Biochemist: The target is the chaperone NapD from Ferrimonas, possibly a single domain of it: MGLNEAQTTQVKTLSDTVHISGLVVSCVAELEGEVIPALAQIPGCELHTKTDDGKLVVTLERESQQSTSDAMDAIAAIEGVLNTALAYHRVEQL

The starting minibinder is: SHIELIQASGNAEETGMMQLQYRMESGEKILVNVWRDYEENSYTLNISFRKNGERKKAQEVLPADAEGRLDMAAAEALVERVVAQN

Predicted complex (target, then binder):
């Protein structure tokens, strides 16, 4: 088991990154009340603010490229979401 | 081409990621998350779309050009092929 523990330690060190993304989410107005709680259920996803024209500014923190892509797919699939637009993305080392 | 680019956002050359959106003739959207791989000098495309009521996903790789850019025509052709094959 020692080799697995050493390999696990190295993998954890190499995967100590955070993918931070900003999204602008456009909604069907009548469905915004369902969209906001659905966004909150996505791990790492937070509503930052709402614009005057009704768009939602959302931040997303995930652990990998694939996890980020999966979360963005889930956001786009929420009933009532008309569009998402990537405003920024960065990767930070923890 | 049976798909149309309707949105591009982000800058994969500078930040490592961009997002492309296409529309199929059916009106359904295709979401493509594009990730820069500096080691392989390539882009990984995570392609997500709905067809016949089913959400489908695929992952494909395109080489970057000599200046490290995503070839947009090649990306479109690849996305169209993936959607047609699924």
């Amino acid at each position: 088991m020692g080799l697995n523990e050493a390999q696990t330690t190295q993998v954890k060190t190499l995967s100590d990154t955070v993918h931070i993304s900003g999204l602008v989410v456009s909604c069907v107005a009548e469905l915004e009340g369902e969209v906001i709680p659905a966004l909150a259920q996505i791990p790492g996803c937070e509503l930052h603010t709402k614009t005057d024209d009704g768009k939602l500014v959302v931040t997303l923190e995930r652990e990998s490229q694939q996890s980020t892509s999966d979360a963005m797919d889930a956001i786009a699939a929420i009933e009532g979401v008309l569009n998402t637009a990537l405003a920024y993305h960065r990767v930070e080392q923890l | 081409s049976h798909i149309e680019l309707i949105q591009a956002s982000g800058n994969a050359e500078e930040t490592g990621m961009m997002q492309l959106q296409y529309r199929m003739e059916s009106g359904e959207k295709i979401l493509v998350n594009v990730w820069r791989d500096y080691e392989e000098n390539s882009y990984t495309l995570n392609i997500s779309f709905r067809k016949n009521g089913e959400r489908k996903k695929a992952q494909e790789v395109l080489p970057a050009d000599a200046e490290g850019r995503l070839d947009m025509a090649a990306a479109e052709a690849l996305v169209e092929r993936v959607v047609a094959q699924n």

Every structure and effect on binding here comes from computation rather than experiment.

Is S9I+M17Y+Q21Y harmful or helpful to the complex?

Structural biologist: Very harmful, by prediction. In the parent sequence, binder Ser9 and Gln21 hydrogen-bond to a target strand, at Leu86 and at Asn83 and Thr84 respectively, while binder Met17 rests against target Met72, Leu86 and His89. The candidate has no reliable docking arrangement, and the blame cannot yet be divided.

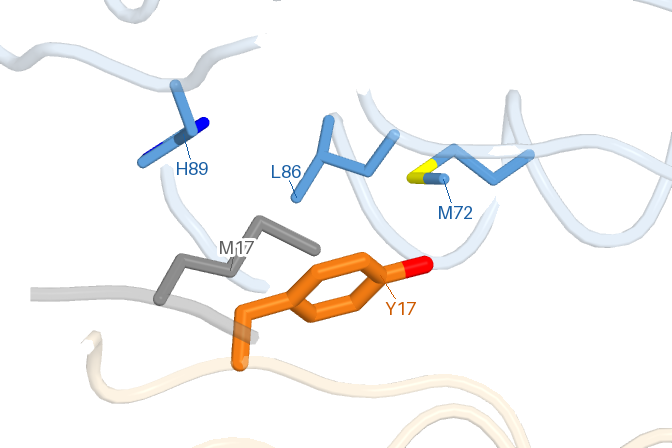
M17Y is shown with the old side chain gray, the new one orange, and target Met72, Leu86 and His89 blue. Dashes in these pictures mark polar contacts in a single prediction; a bond that most other predictions lack is treated as absent in the text.

Biochemist: With M17F alone, would the binder hold the target more firmly?

Structural biologist: No, far less firmly in the model, with no dependable pose. A rigid ring in this binder loop may not fit where flexible methionine does.

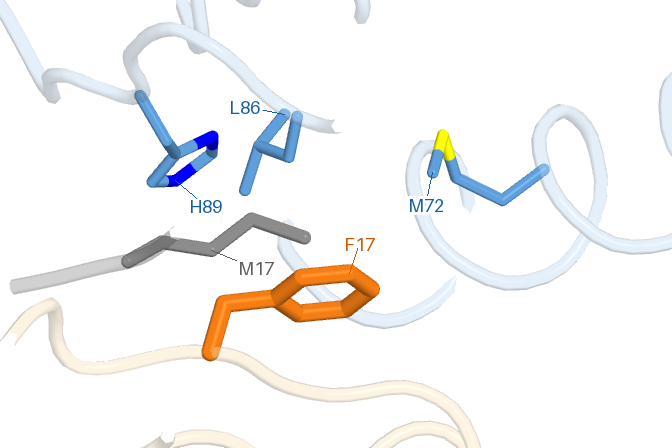
M17F is shown beside target Met72, Leu86 and His89.

Biochemist: Should W35S be considered a downgrade?

Structural biologist: Yes, a large predicted downgrade. Trp35, on the binder's third strand, lies against target Gln65, Thr68 and His89 and hydrogen-bonds to Ser69. Serine probably cannot cover that patch, and the candidate's placement becomes uncertain.

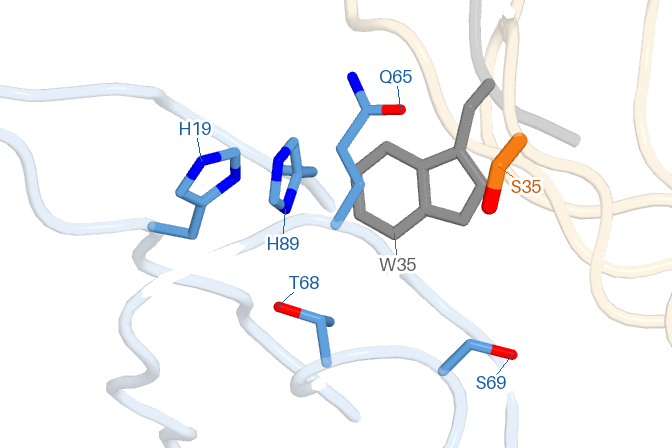
W35S is shown with target His19, Gln65, Thr68, Ser69 and His89.

Biochemist: Up, down or flat: binding after S9I?

Structural biologist: Sharply down, as computed, without a trustworthy pose. Ser9, on the binder's first strand, nestles against target Leu86 and bonds to its backbone. Isoleucine removes the hydroxyl and adds bulk where room may be scarce.

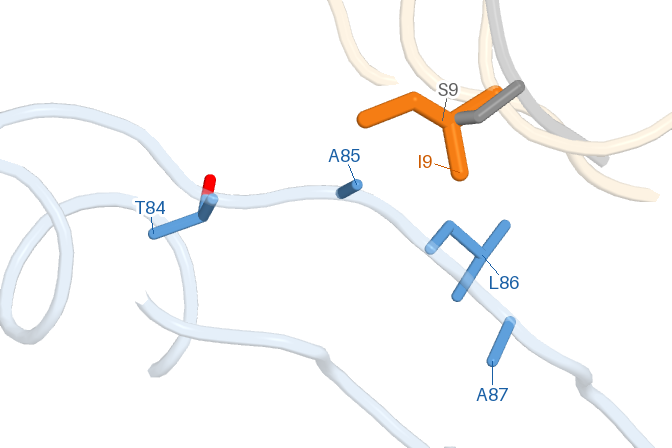
S9I is overlaid on the parent pose near target Thr84, Ala85, Leu86 and Ala87.

Biochemist: Is M17V a stronger binder than the parent sequence, or a weaker one?

Structural biologist: A much weaker one, by prediction, with no convincing complex. Valine is hydrophobic too, but short and branched, so it may not reach methionine's partners.

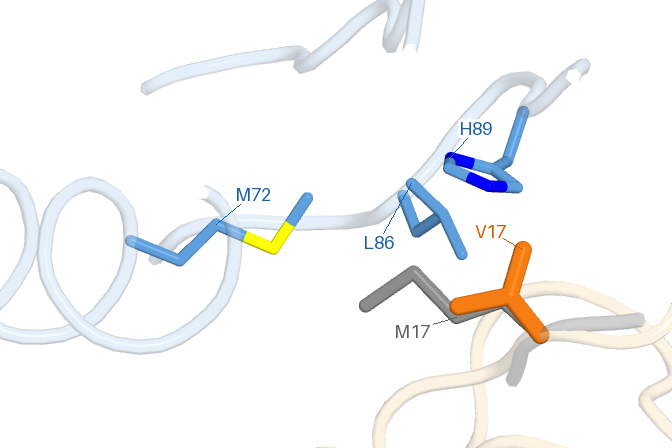
M17V is overlaid on the parent pose near target Met72, Leu86 and His89.

Biochemist: What would you anticipate from S9T+L31K+R55L?

Structural biologist: A steep predicted decline. Binder Leu31 originally leans on target Asp73, and binder Arg55 grazes target Ala77. Lysine might seem suited to aspartate, and threonine keeps a hydroxyl at position 9, but no reliable pose emerges to show which substitution hurts.

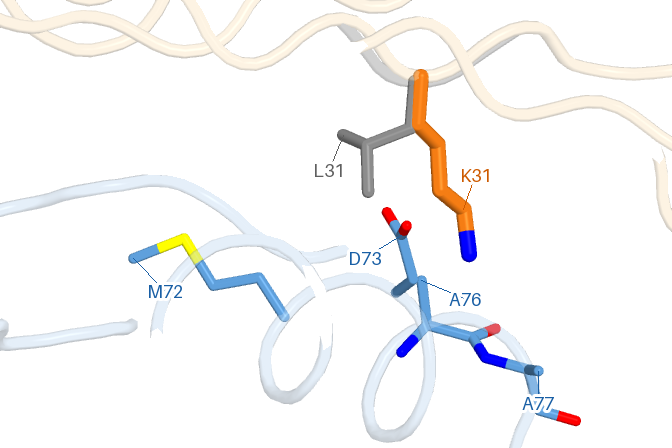
L31K is overlaid on the parent pose near target Met72, Asp73, Ala76 and Ala77.

Biochemist: Does W35Q help or harm the complex?

Structural biologist: It harms the modelled complex greatly, leaving the docking unresolved. Glutamine can donate a hydrogen bond, so its failure alongside serine's suggests that tryptophan's broad ring matters.

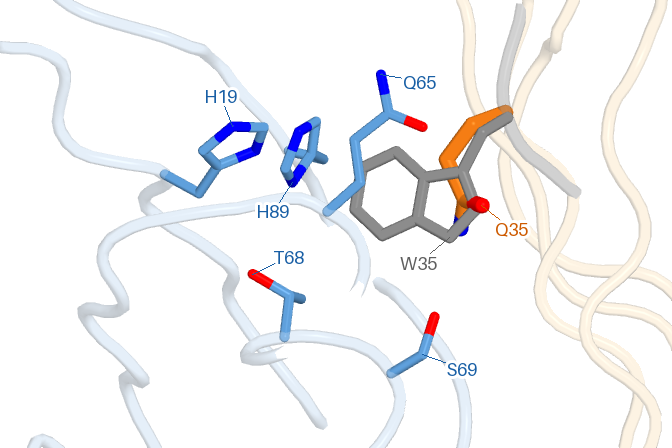
W35Q is overlaid on the parent pose near target His19, Gln65, Thr68, Ser69 and His89.

Biochemist: Would A8L+Q21A+W35F give a firmer hold?

Structural biologist: No, a far looser one is predicted, with no settled placement. Binder Ala8 has no steady target partner to lose. Ala21 gives up glutamine's bonding group, and Phe35 stays aromatic but cannot hydrogen-bond to target Ser69. Any of the three could contribute.

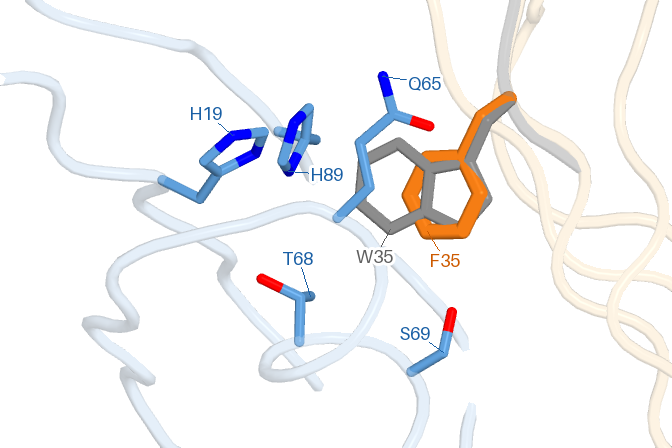
W35F is overlaid on the parent pose near target His19, Gln65, Thr68, Ser69 and His89.

Biochemist: Is Q7F a downgrade from the parent sequence?

Structural biologist: Yes, a severe computed downgrade. Gln7, on the binder's first strand, hydrogen-bonds to target Asn83 and the Thr84 backbone. Phenylalanine's ring can do neither and may crowd the site, though the pose is too uncertain to tell.

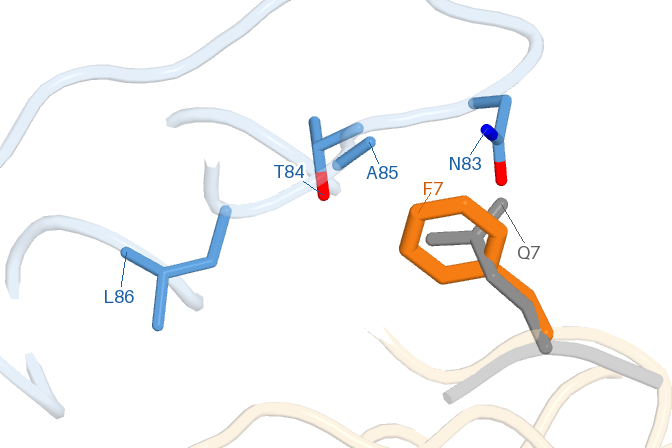
Q7F is overlaid on the parent pose near target Asn83, Thr84, Ala85 and Leu86.

Biochemist: Is binding up, down or flat after S9N+N46D+Q59N?

Structural biologist: Far down, in the prediction. Binder Asn46 and Gln59 originally hydrogen-bond to Ser69 and Gln66, respectively, on a target helix. The candidate adds charge at one, shortens the other and enlarges position 9. Without a credible pose, these effects stay entangled.

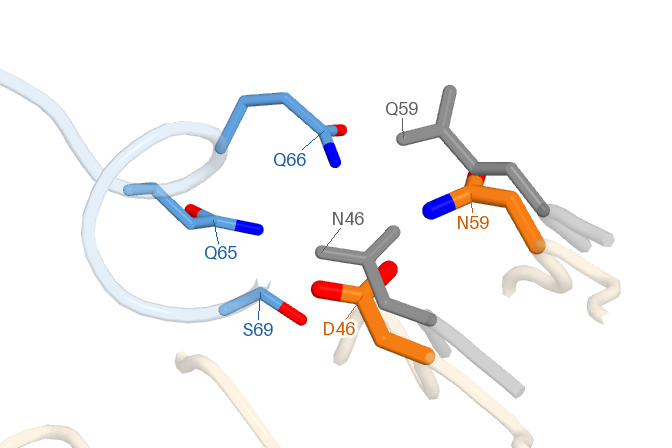
N46D+Q59N is shown with target Gln65, Gln66 and Ser69.

Biochemist: Which describes Q7S better, stronger or weaker?

Structural biologist: Weaker, as modelled. Binder Ser7 only brushes target Asn83, apparently too short for glutamine's hydrogen bonds. New contacts from binder Ser9, Gln19 and Asn33 to target Ala85, Thr84 and Met72, respectively, do not compensate.

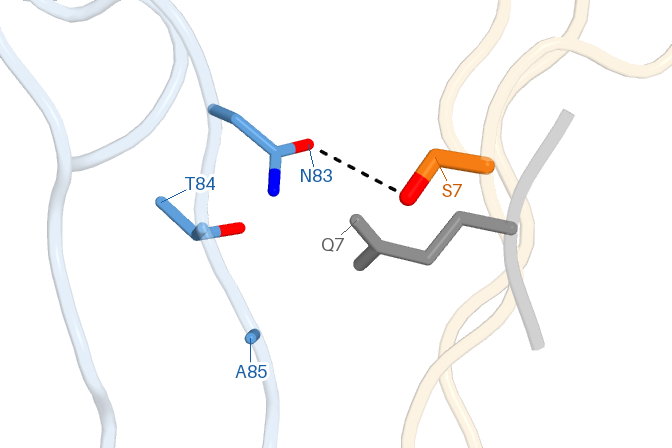
Q7S is shown with target Asn83, Thr84 and Ala85.

Biochemist: What would you expect from T15Y+Q21L+N46S?

Structural biologist: A large predicted decline, with no dependable docking. Binder Thr15 only skims target His89 beforehand. Leu21 cannot make glutamine's hydrogen bonds, and Ser46 may fall short of target Ser69, but no substitution is isolated. The starting design remains the parent sequence.

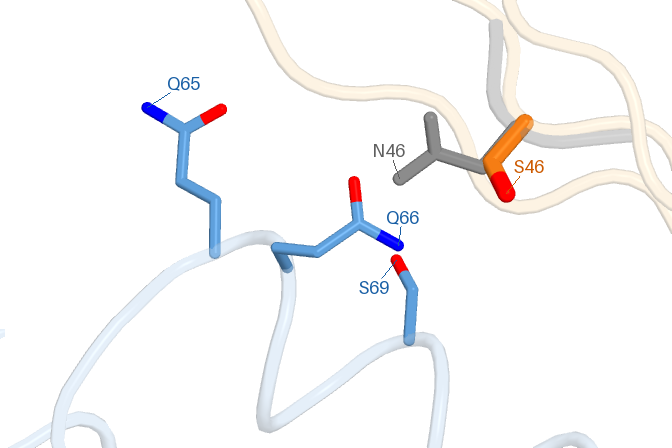
N46S is overlaid on the parent pose near target Gln65, Gln66 and Ser69.

Biochemist: Is M18F harmful or helpful?

Structural biologist: Helpful, by prediction, and it joins the parent sequence. Either residue, on the binder's second strand, only grazes target Leu86, but the pose shifts. Binder Thr15 settles against target His89, binder Met17 trades target Met72 for Thr68 and Ser69, and binder Gln7 loses its hydrogen bonds. The benefit seems indirect.

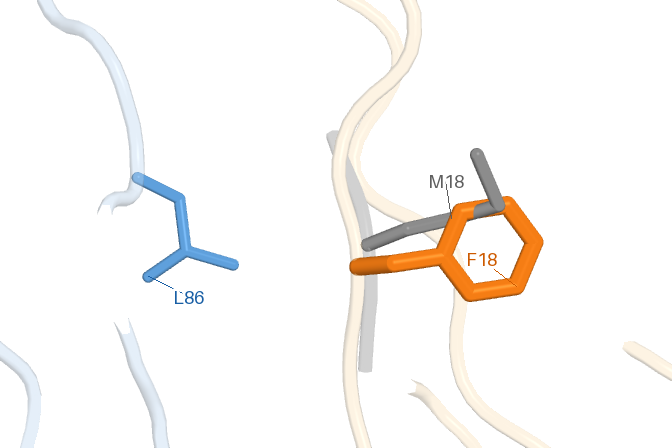
M18F is shown with target Leu86.

Biochemist: Would adding A8V make the binder hold more firmly?

Structural biologist: Yes, more firmly in the model, so it is carried forward. Neither residue at this first-strand position touches the target steadily. Valine generally suits strands, but the contacts do not explain the gain.

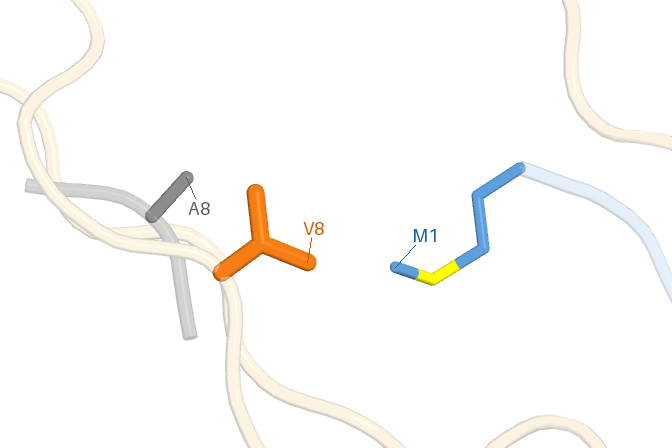
A8V is shown with target Met1.

Biochemist: Should A12L+R36P+N46D count as a downgrade?

Structural biologist: No, a predicted upgrade, and all three enter the parent sequence. Binder positions 12 and 36 previously lack steady partners. Now Leu12, in a loop, meets target Gly2, and Pro36 brushes target Leu3 and Gln65. Binder Asp46 keeps the hydrogen bond to target Ser69 and rests against it, dropping asparagine's bond to Asp73.

The pose shifts too. Binder Gln7 regains its hydrogen bonds and Ser9 reaches target Ala85, while binder Thr15 loses packing against target His89, and Met17 against target Gln65 and Thr68. No single substitution earns the credit.

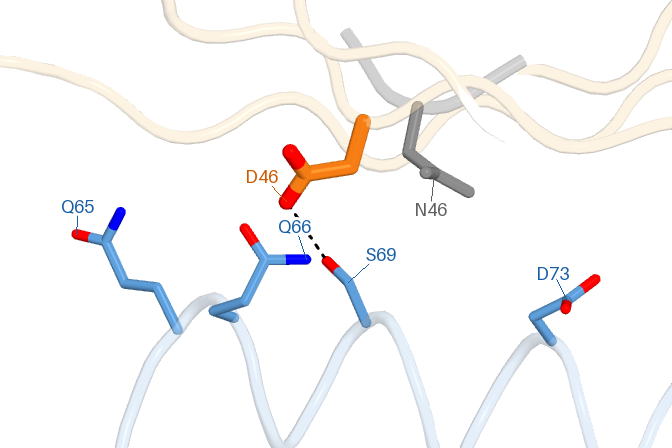
N46D is shown with target Gln65, Gln66, Ser69 and Asp73.

Biochemist: Up, down or flat after L12A+Y38A+E80R?

Structural biologist: Down, as computed, so the parent sequence stays. The alanines erase binder Leu12's contact with target Gly2 and binder Tyr38's with target Leu3 and Ala6. Position 80, on the binder's helix, has no steady partner either way. Lost packing plausibly contributes, although binder Thr15 also rearranges its contacts and Gly10 gains a backbone bond to target Leu86.

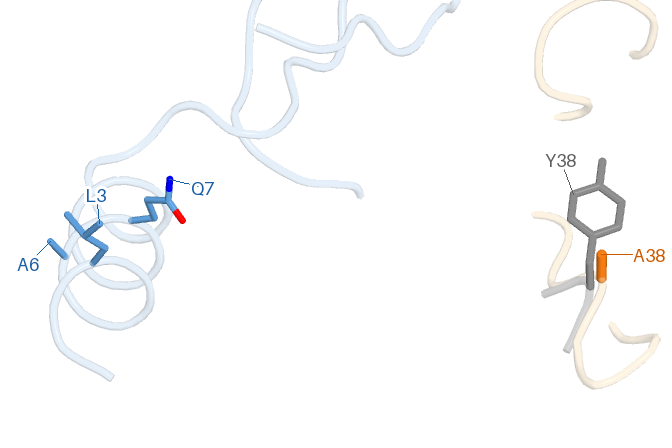
Y38A is shown with target Leu3, Ala6 and Gln7.

Biochemist: Does M17L make a stronger binder or a weaker one?

Structural biologist: A weaker one, by prediction, and it is not kept. Leucine retains target Leu86 and His89 and adds Met72, so the contacts alone do not explain it. Methionine's flexible, unbranched shape may fit better.

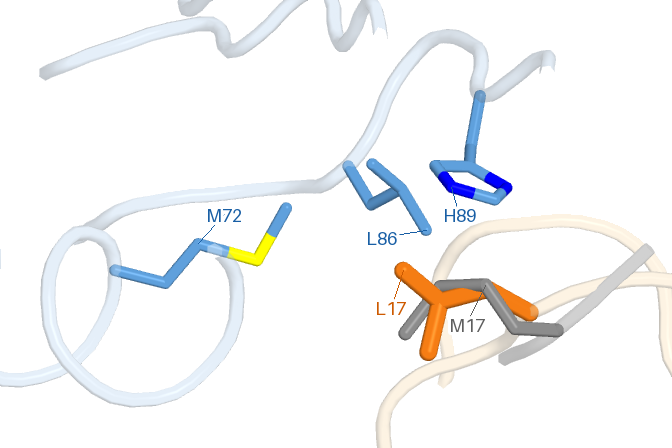
M17L is shown with target Met72, Leu86 and His89.

Biochemist: Which design is best overall?

Structural biologist: The one carrying A8V+A12L+M18F+R36P+N46D, predicted to be far better than the start, with a confidently modelled interface: SHIELIQVSGNLEETGMFQLQYRMESGEKILVNVWPDYEENSYTLDISFRKNGERKKAQEVLPADAEGRLDMAAAEALVERVVAQN

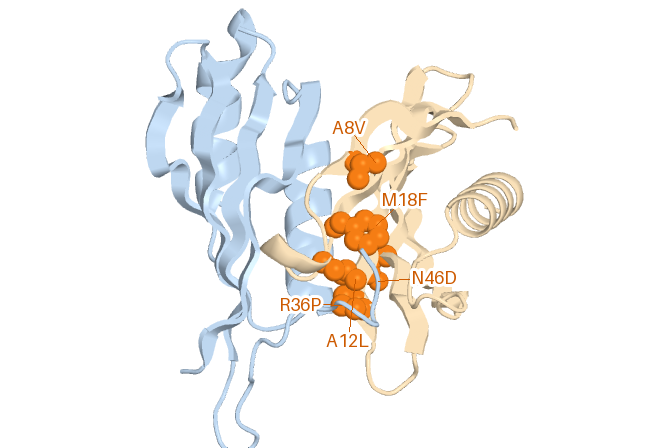
The final complex shows the target pale blue, the binder pale orange, and side chains differing from the start as orange spheres.

Biochemist: What does this target want from a binder?

Structural biologist: The predictions favor tryptophan at binder position 35, spanning the target helix and His89, and flexible methionine at 17, against target Leu86 and His89. Along the target strand from Asn83 to Leu86, they favor small, polar Ser9 and longer Gln7. Binder Gln21 and Lys29 also bond there, though neither is tested alone.

In the best model, binder Asn33 and Asp46 hydrogen-bond to target Ser69, and binder Arg55 and Lys57 pair with acidic target Asp73 and Asp70. Binder Leu12 and Tyr38 cover the target's N-terminal segment, while Phe18 and Val8 appear to help indirectly.

The predictions disfavor smaller polar residues at binder position 35, aromatic or branched ones at 17, isoleucine at 9, and either a bulky ring or a short serine at 7.